# Problems in Antibody Recognition: A Helical Face on a Sphingomonadaceae Toxin

The target is a protein annotated as a toxin, from bacteria of the family Sphingomonadaceae; the chain shown may be one domain of it.

Target sequence: MTSIAFAPGARNDLIDIWSYTFDHWGVEQADAYTADIHAALHAAADQSPKAQSINMVRAGYWRIRTGSHICYFTRADKDIIVMRILHERMDAASIL

The binder is an antibody Fv, a heavy chain (HC) paired with a light chain (LC). Residues are numbered sequentially along each chain shown.

Starting design: VH: QVQLQESGPGLVKPSETLSLTCSVSGGFKRNDSWTWIRQPPGKGLEWVGYIRYSGRKFYNPSLKSRITISVAPSKNHFSLELTSMTAADTAVYYCARLSYNQEDGGAYWGQGTLVTVSS VL: DIVMTQSPVSLPVTPGEPASISCNSSQSVFLIFPIYMLDWYLQKPGQSPKLMIYLASDRAFGVPDRFSGSGSGTDFTLKISRVEAEDVGVYYCMQAATPPYTFGPGTRVDIK

Predicted complex (target, then binder):
């Protein structure tokens, strides 16, 4: 089974996205939005062409967009390791 | 470091309303859940409810109609009102600042204040 | 409400020996995969509870590395590799996944 791991920064990002969405739109929207993030990460682990290498920005990094967020991850054997989940308006090059 | 301090009466008559206030150093932050927890003497902990920075509230259903939690306009303290007090409500009442994201390791509790409902 | 249970109820220990406390929830305490909102608190006599472990396994700031947390789903464990006298008190697990937040009934750790 494909494994998706979360680095500490990505765990914090996910909690912040859930709680922000919860505060503004409630539990149903928070669950739905973060389920979409999870679905995008599974697609990336299954080699979706929507996952893009960003080796020129940060060596070994990949990204996949979902909603207003971009998930940044690395690959390790059969697993992906999510490093950050950032809002699309953030400057990833300065953060990564 | 966040510091919290409860204040209010230690003695409440049956059927009356408990009113407690908690001051929170550093004010209300976006990720905070400003929370009340209580502990009857010699017993376990019971979550009373919280208020989020957004204004969302959740009250323990076992007490729901009796609870009001509100934040001062200054956003540096919050209050608990608990109506229709009985002997079963005798407890140490804690205020706490909790968060879904514990970036600073940050569950901070006040010292607690004993509230006794006298017969 | 998510019902939390703990075992044992009381745990007498000799300083220097290990201790293990179990916490079980009536349903999964995850907020979203892979995040389990399961905290452990220590309440020393006469004091307010203090956070020891959050997210099931992360030590709170200043907590010694003899404390460790593990588990997933509905089954969680707090371990103390070598109990010290200052570790005496009541340990509570708490779920913070779904309001109302709920605590376990507590495990009293005492020196025998």
């Amino acid at each position: 089974m494909t494994s998706i791991a979360f680095a500490p920064g990505a765990r914090n990002d996910l909690i912040d996205i859930w709680s922000y969405t919860f505060d503004h739109w409630g539990v149903e929207q928070a669950d739905a939005y973060t389920a979409d993030i999870h679905a995008a990460l599974h697609a990336a682990a299954d080699q979706s062409p929507k996952a893009q290498s960003i080796n020129m920005v940060r060596a070994g990094y990949w990204r996949i967009r979902t909603g207003s967020h971009i998930c940044y991850f690395t690959r390790a054997d059969k697993d992906i390791i999510v490093m950050r989940i950032l809002h699309e308006r953030m400057d990833a090059a300065s953060i990564l | 470091q966040v510091q919290l301090q409860e204040s209010g009466p230690g003695l409440v008559k049956p059927s009356e309303t408990l009113s407690l206030t908690c001051s929170v150093s550093g004010g209300f932050k976006r990720n905070d859940s400003w929370t009340w927890i209580r502990q009857p003497p010699g017993k376990g902990l019971e979550w009373v409810g919280y208020i989020r920075y957004s204004g969302r509230k959740f009250y323990n259903p076992s007490l729901k109609s009796r609870i009001t939690i509100s934040v001062a306009p200054s956003k540096n303290h919050f209050s608990l009102e608990l109506t229709s007090m009985t002997a079963a409500d005798t407890a140490v009442y804690y205020c706490a600042r909790l968060s879904y994201n514990q970036e600073d390791g940050g569950a901070y509790w006040g010292q607690g204040t004993l509230v006794t409902v006298s017969s | 409400d998510i019902v939390m249970t703990q075992s044992p109820v009381s745990l007498p220990v000799t300083p220097g020996e290990p201790a293990s406390i179990s916490c079980n929830s009536s349903q999964s305490v995850f907020l979203i995969f892979p995040i389990y909102m399961l905290d452990w608190y220590l309440q020393k006599p006469g004091q307010s509870p203090k956070l020891m472990i959050y997210l099931a396994s992360d030590r709170a700031f200043g907590v010694p590395d003899r404390f460790s947390g593990s588990g997933s789903g509905t089954d969680f464990t707090l371990k103390i590799s070598r109990v010290e006298a200052e570790d005496v008190g009541v340990y509570y697990c708490m779920q913070a996944a779904t309001p109302p937040y709920t605590f376990g009934p507590g495990t009293r750790v005492d020196i025998k």

The site is mostly helical. Target residues Arg11, Asn12, Leu14, Ile15, Asp16, Trp18, Ser19, Phe22 and Asp23 run along one stretch, with His24, Trp25, Thr34 and His38 nearby, and Phe6 on a strand. It mixes greasy patches with charges of both signs.

In the starting design, CDR-H2 works at Phe22 and Asp23, CDR-H3 covers the middle of the site, and CDR-L1 lies over the hydrophobic residues. LC Asp58 in CDR-L2 forms a salt bridge with target Arg11. Structures and binding outcomes alike are computed here; nothing has been measured. Each variant is compared with the template, the best design so far.

## The CDR-H3 tip and the CDR-L1 loop

Q: The first variant combines HC Lys57Thr/Tyr100Phe and LC Thr98Ser. HC Tyr100, in CDR-H3, packs against target Trp18, Ser19 and Phe22. HC Lys57 and LC Thr98 have no steady contact. What follows when Tyr100 loses its hydroxyl and the other two side chains shrink?

A: The variant is a far poorer predicted binder, and the starting design stays the template. No reliable placement is predicted for the new side chains, so there are no new contacts to read. The three changes arrive together, and nothing here shows which one matters.

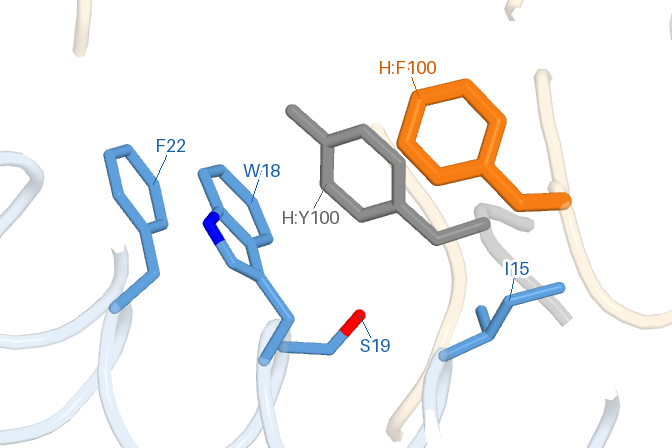
HC Tyr100Phe in close-up, with the old side chain gray, the new one orange and target residues Ile15, Trp18, Ser19 and Phe22 blue. The close-ups each come from a single predicted structure, whose polar contacts are dashed; the description keeps to bonds found in a majority of the models.

Q: Next come two changes in CDR-L1, LC Ile32Tyr/Ile35Tyr. Ile32 packs on target Leu14, Trp18 and Thr34, while Ile35 packs on Leu14 and Ile15. Can this greasy patch take two tyrosines?

A: The modelled interaction gets much weaker, so the template is unchanged. The model gives no dependable position for either tyrosine. One plausible reason is size: two bulky, partly polar rings replace compact aliphatic side chains. The pair cannot be separated.

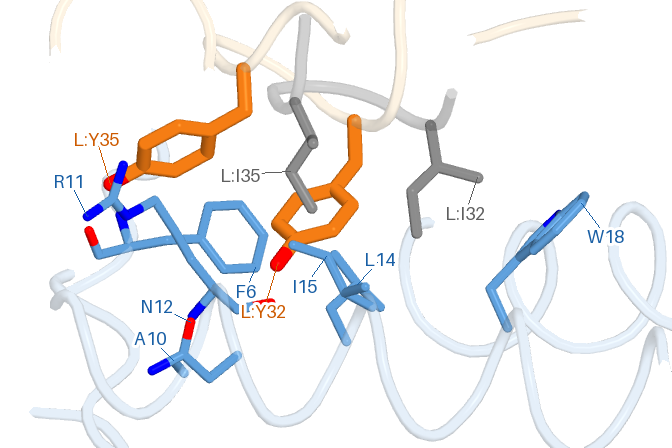
LC Ile32Tyr and Ile35Tyr, with the variant laid onto the earlier design's pose, beside target residues including Arg11, Leu14, Ile15 and Trp18.

Q: This variant carries HC Tyr100Leu/Asn101Arg and LC Ala56Val. Tyr100 packs on target Trp18, Ser19 and Phe22. The Asn101 side chain hydrogen-bonds to Asp16 and to the backbone of Asn12, and packs on Asn12 and Ile15. LC Ala56 has no steady contact. Is a positive charge near Asp16 a good trade?

A: It is a poorer predicted binder, and the template holds. Arg101 does form a salt bridge with target Asp16, but the hydrogen bond to the Asn12 backbone is gone. Leu100 now packs on Ile15 instead of its former partners, and LC Leu55 loses Ile15. The new charge pair probably does not repay these losses, though the three changes remain entangled.

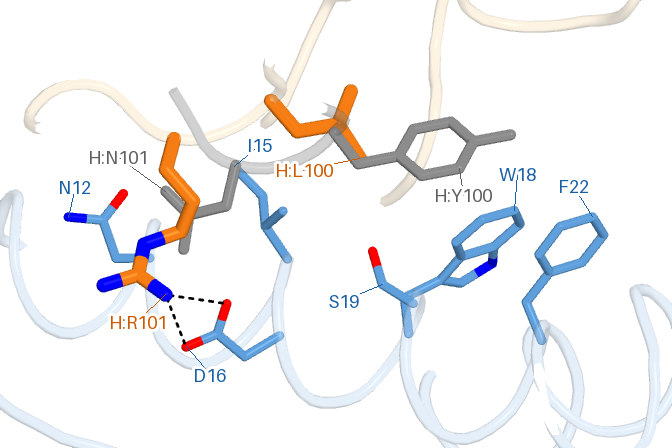
HC Tyr100Leu and Asn101Arg near target residues Asn12, Ile15, Asp16, Trp18, Ser19 and Phe22.

## Around the rim and along CDR-H2

Q: Three changes fall away from direct contact: HC Phe58Ala in CDR-H2, HC Gly106Ser in CDR-H3 and LC Ala96Lys in CDR-L3. None of the original residues touches the target steadily. Can such changes matter?

A: Yes: the variant is a better predicted binder and becomes the new template. The new residues make no steady contact either. Elsewhere, HC Arg52 now packs on target Phe22 and Asp23, and LC Ile35 adds packing on Arg11. The effect may be indirect, but the contacts do not show which change brings it.

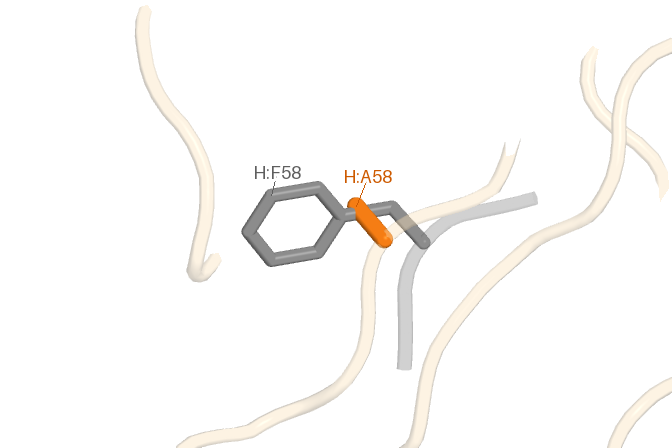
HC Phe58Ala in close-up, where no target residue is close enough to be drawn.

Q: On this template, HC Arg56Tyr/Tyr100Val is joined by LC Ile35Ser. The Arg56 side chain hydrogen-bonds to the backbone of target Phe22 and Asp23 and packs on both. Tyr100 now packs on Trp18 alone, and Ile35 on Arg11, Leu14 and Ile15. What do the replacements offer?

A: Very little, it seems: the modelled interaction gets far weaker, and the template stays. The replaced residues have no trustworthy modelled placement. Serine is small and polar where isoleucine gave greasy contact, which may contribute, but the blame cannot be divided among three changes.

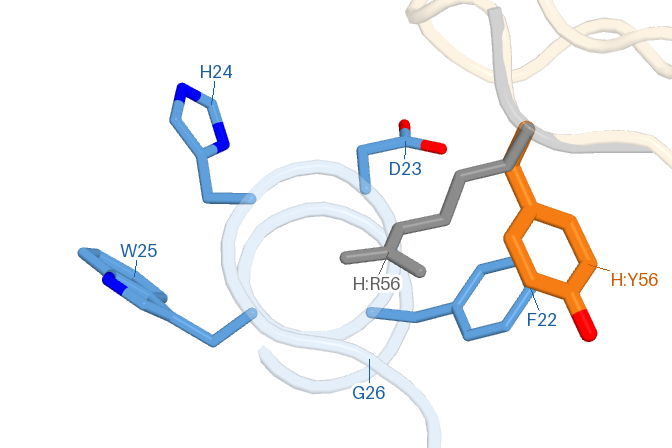
HC Arg56Tyr, with the variant laid onto the earlier design's pose, near target residues Phe22, Asp23, His24, Trp25 and Gly26.

Q: HC Arg56Tyr returns, now with HC Tyr100Ile and LC Pro34Ile. Arg56 and Tyr100 make the contacts just described, and LC Pro34 packs on target Phe6. Does this company suit the tyrosine better?

A: No. This too is a much poorer predicted binder, leaving the template as it was. Tyr56 keeps packing on Phe22 but loses the hydrogen bonds to the target backbone. Ile100 packs on Ile15 rather than Trp18, while Ile34 still reaches Phe6. HC Asn101 also loses its bond to the Asn12 backbone, and the LC Phe33 backbone loses its bond to His38. The lost polar contacts likely contribute, with no single change isolated.

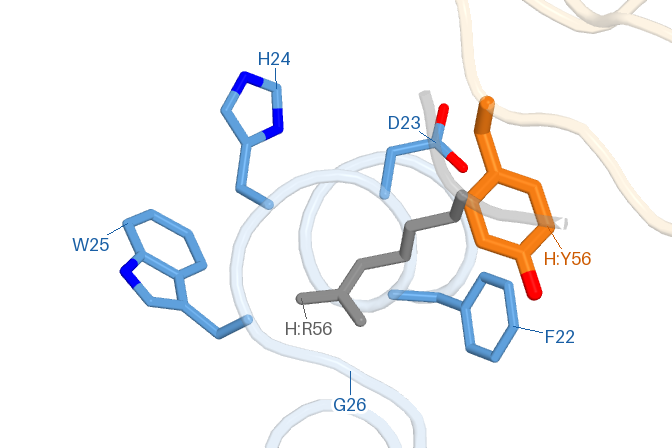
HC Arg56Tyr in its own modelled pose, near target residues Phe22, Asp23, His24, Trp25 and Gly26.

Q: A single change now, HC Arg52Thr in CDR-H2. Arg52 forms a salt bridge with target Asp23 and packs on Phe22 and Asp23. How much rests on its charge?

A: A great deal, by this prediction: the modelled interaction weakens sharply, and Arg52 stays in the template. Thr52 still packs on both target residues, but a neutral side chain cannot form the salt bridge. That loss is the likeliest reason. HC Ser54 gains a hydrogen bond to the Asp23 backbone and HC Tyr50 packs on Phe22, without making up the difference.

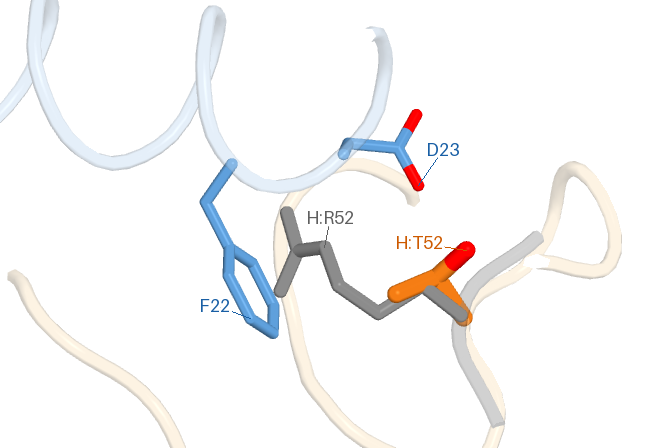
HC Arg52Thr beside target residues Phe22 and Asp23, with the old binder laid onto the new pose.

Q: The next variant joins HC Arg56Lys/Asn101Tyr with LC Ile35Glu. Arg56 holds the backbone of target Phe22 and Asp23, Asn101 bonds to Asp16 and the Asn12 backbone, and Ile35 packs on Arg11, Leu14 and Ile15. Which of these roles can the newcomers fill?

A: None that the model can show with confidence. It is a far poorer predicted binder, and the template carries on. Glutamate puts a charge where isoleucine met Leu14 and Ile15, a likely handicap even with Arg11 close by. The separate effects of Lys56 and Tyr101 stay unknown.

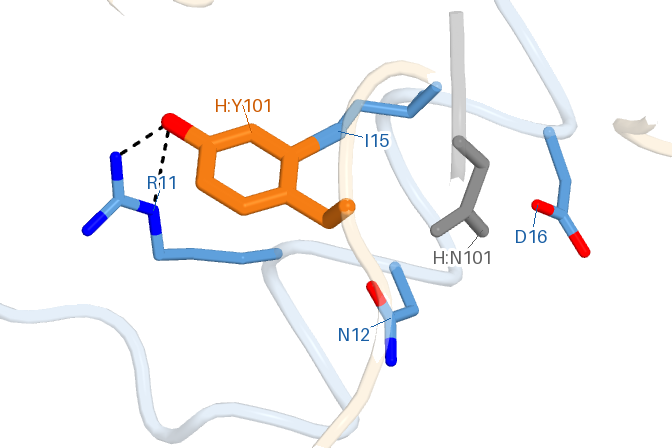
HC Asn101Tyr near target residues Arg11, Asn12, Ile15 and Asp16.

## Heavy-chain loops near Trp18 and Asp16

Q: Consider HC Arg30His/Tyr100Val. Arg30, in CDR-H1, only grazes target Asp23, and Tyr100 packs on Trp18. Will a short branched side chain do at position 100?

A: The variant is a poorer predicted binder, so the template is kept. His30 grazes Asp23 much as Arg30 does. Val100 packs on Ile15 instead of Trp18, and HC Asn101 loses its contacts with Asn12. Losing the Trp18 contact probably hurts, though His30 cannot be cleared.

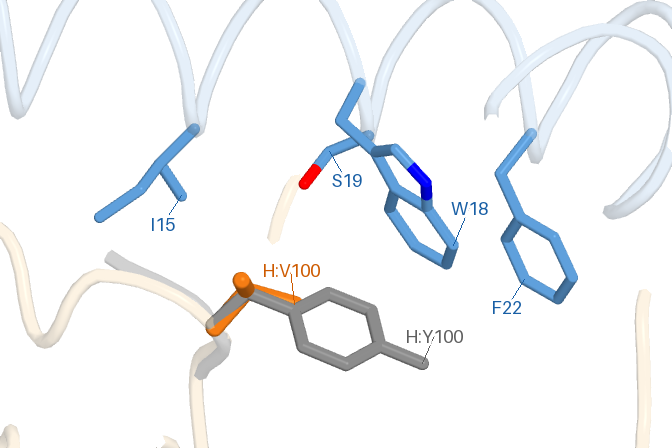
HC Tyr100Val near target residues Ile15, Trp18, Ser19 and Phe22.

Q: HC Asn31Ser/Tyr100Leu also touches CDR-H1 and CDR-H3. Asn31 makes only slight contact with target Asp16 and Ser19, and Tyr100 packs on Trp18. Does leucine behave like valine?

A: Not here. The modelled interaction is essentially unchanged, and the template is retained. Leu100 keeps its packing on Trp18, which may be why little is lost. Ser31 has no steady contact, and LC Met37 no longer packs on Ile15.

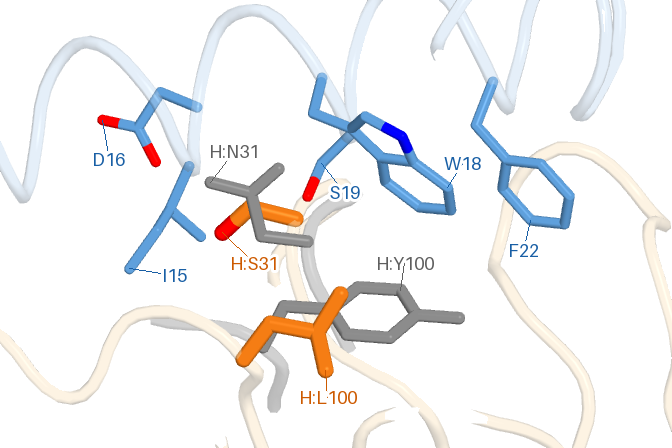
HC Asn31Ser and Tyr100Leu near target residues Ile15, Asp16, Trp18, Ser19 and Phe22.

## CDR-L1, with CDR-H2 alongside

Q: One change in CDR-L1, LC Phe30Leu, replaces an aromatic ring with a smaller aliphatic side chain. Phe30 has no steady target contact. What can it influence?

A: The variant is a better predicted binder and becomes the template. Leu30 does not touch the target either, but LC Phe33 gains packing on Phe6 and LC Pro34 on Arg11. In exchange, LC Met37 loses Ile15 and LC Leu55 loses Arg11. A small resettling of the loop is a reasonable guess.

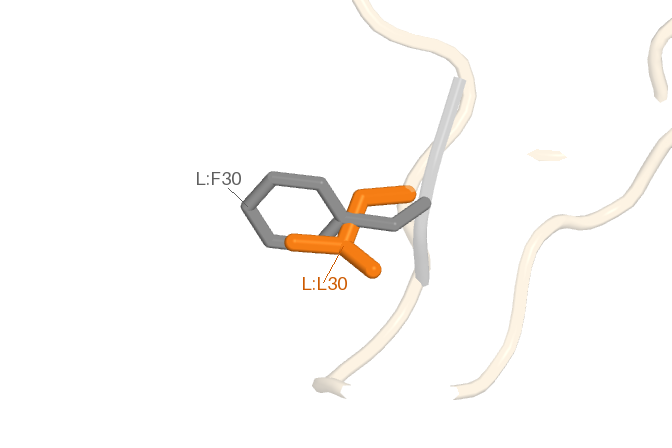
LC Phe30Leu in close-up, where no target residue is close enough to be drawn.

Q: Now HC Tyr50Leu/Arg52Lys comes with LC Asp58Asn. Tyr50 barely reaches target Phe22. Arg52 forms the salt bridge with Asp23, and LC Asp58 the one with Arg11. Can lysine and asparagine stand in?

A: The modelled interaction gets much weaker, and the template is untouched. None of the three new side chains has a well-defined placement. Asparagine is neutral, so it cannot keep the salt bridge with Arg11, a probable part of the loss. Lysine keeps the positive charge, and its own effect is hidden by the combination.

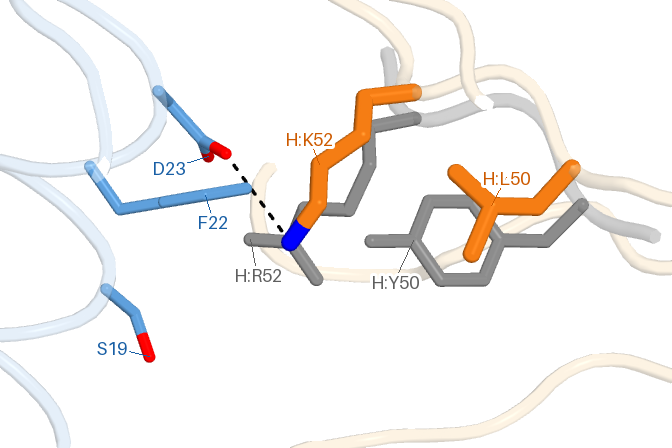
HC Tyr50Leu and Arg52Lys near target residues Ser19, Phe22 and Asp23.

Q: LC Ile32Val/Tyr36Ile follows in CDR-L1. Ile32 packs on target Leu14, Trp18 and Thr34, and Tyr36 has no steady contact. Is a slightly smaller side chain at 32 tolerable?

A: More than tolerable in this pairing: it is a better predicted binder and the new template. Val32 keeps Leu14 and Trp18 but lets go of Thr34, and two neighbouring contacts disappear. The listed contacts therefore do not explain the gain, nor say which change supplies it.

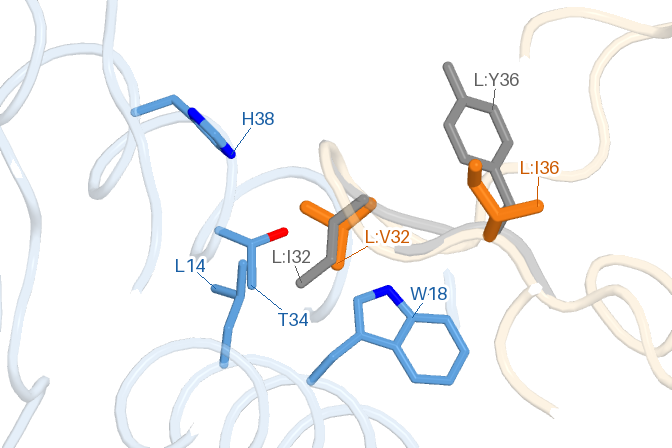
LC Ile32Val and Tyr36Ile near target residues Leu14, Trp18, Thr34 and His38.

Q: HC Ser54Arg is combined with LC Leu31Met/Ile35Tyr. Ser54 hydrogen-bonds to target Asp23 and packs on it. Leu31 packs on Trp18, and Ile35 on Arg11 and Ile15. Does more reach help?

A: It does not: this is a far poorer predicted binder, and the template stands. Arg54 turns to His24, giving up Ser54's contacts with Asp23. Met31 keeps Trp18, and Tyr35 packs on Arg11, Leu14 and Ile15. Losing the Asp23 contacts may matter, but three changes share the result.

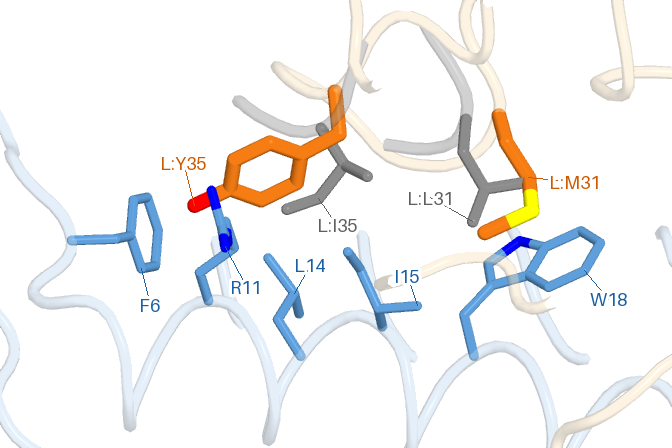
LC Leu31Met and Ile35Tyr near target residues Phe6, Arg11, Leu14, Ile15 and Trp18.

## CDR-H3 against Trp18

Q: HC Tyr100Leu now stands alone. Tyr100 packs on target Trp18. Is the aromatic ring needed?

A: Apparently not: the variant is predicted to bind about as well as the template, which therefore keeps Tyr100. Leu100 also packs on Trp18, so greasy contact there is probably enough. HC Asn31 gains a hydrogen bond to Asp16 with no clear benefit.

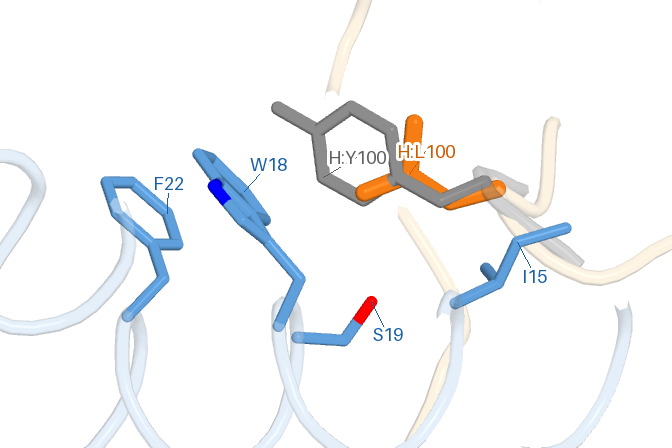
HC Tyr100Leu near target residues Ile15, Trp18, Ser19 and Phe22.

The best design overall is the template left standing, with HC Phe58Ala/Gly106Ser and LC Phe30Leu/Ile32Val/Tyr36Ile/Ala96Lys. It is a far better predicted binder than the starting design.

Final design: VH: QVQLQESGPGLVKPSETLSLTCSVSGGFKRNDSWTWIRQPPGKGLEWVGYIRYSGRKAYNPSLKSRITISVAPSKNHFSLELTSMTAADTAVYYCARLSYNQEDGSAYWGQGTLVTVSS VL: DIVMTQSPVSLPVTPGEPASISCNSSQSVLLVFPIIMLDWYLQKPGQSPKLMIYLASDRAFGVPDRFSGSGSGTDFTLKISRVEAEDVGVYYCMQKATPPYTFGPGTRVDIK

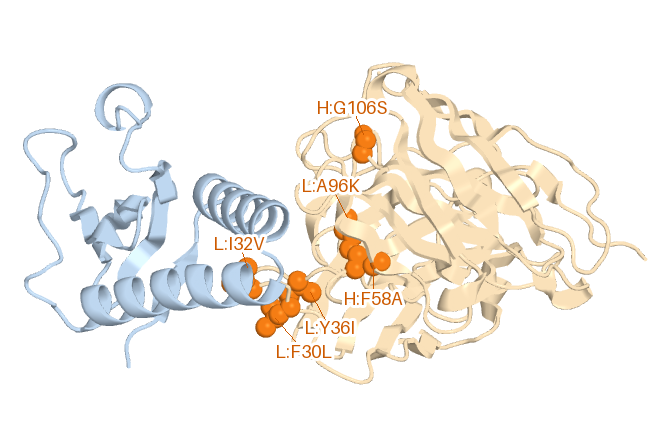
The whole final complex, with the target pale blue, the binder pale orange and the side chains that differ from the start as orange spheres.

## What this target wants from a binder

The clearest demand is at target Asp23. The predictions favor arginine at HC 52, where threonine alone is costly. They also favor keeping HC Arg56, which holds the backbone of Phe22 and Asp23, and the small, polar HC Ser54, although their replacements were tried only in company.

At HC 100, Trp18 wants a greasy partner. Tyrosine and leucine serve about equally when they pack there; the variants whose residue 100 shifts to Ile15 do worse, always with other changes present. HC Asn101 suits Asp16, and neither arginine nor tyrosine appears in a successful variant.

CDR-L1 should offer compact, greasy side chains to Leu14, Ile15 and Trp18: valine at LC 32, and isoleucine at LC 35, where serine, glutamate and tyrosine all appear in much weaker variants. LC Asp58 is worth keeping opposite Arg11.

Avoid giving up the charge pairs, and avoid polar or bulky replacements in the greasy patch. HC Glu103 sits near Asp16, a like charge that could be worth testing. Finally, residues without target contact deserve attention, since changes at such positions feature in every predicted improvement.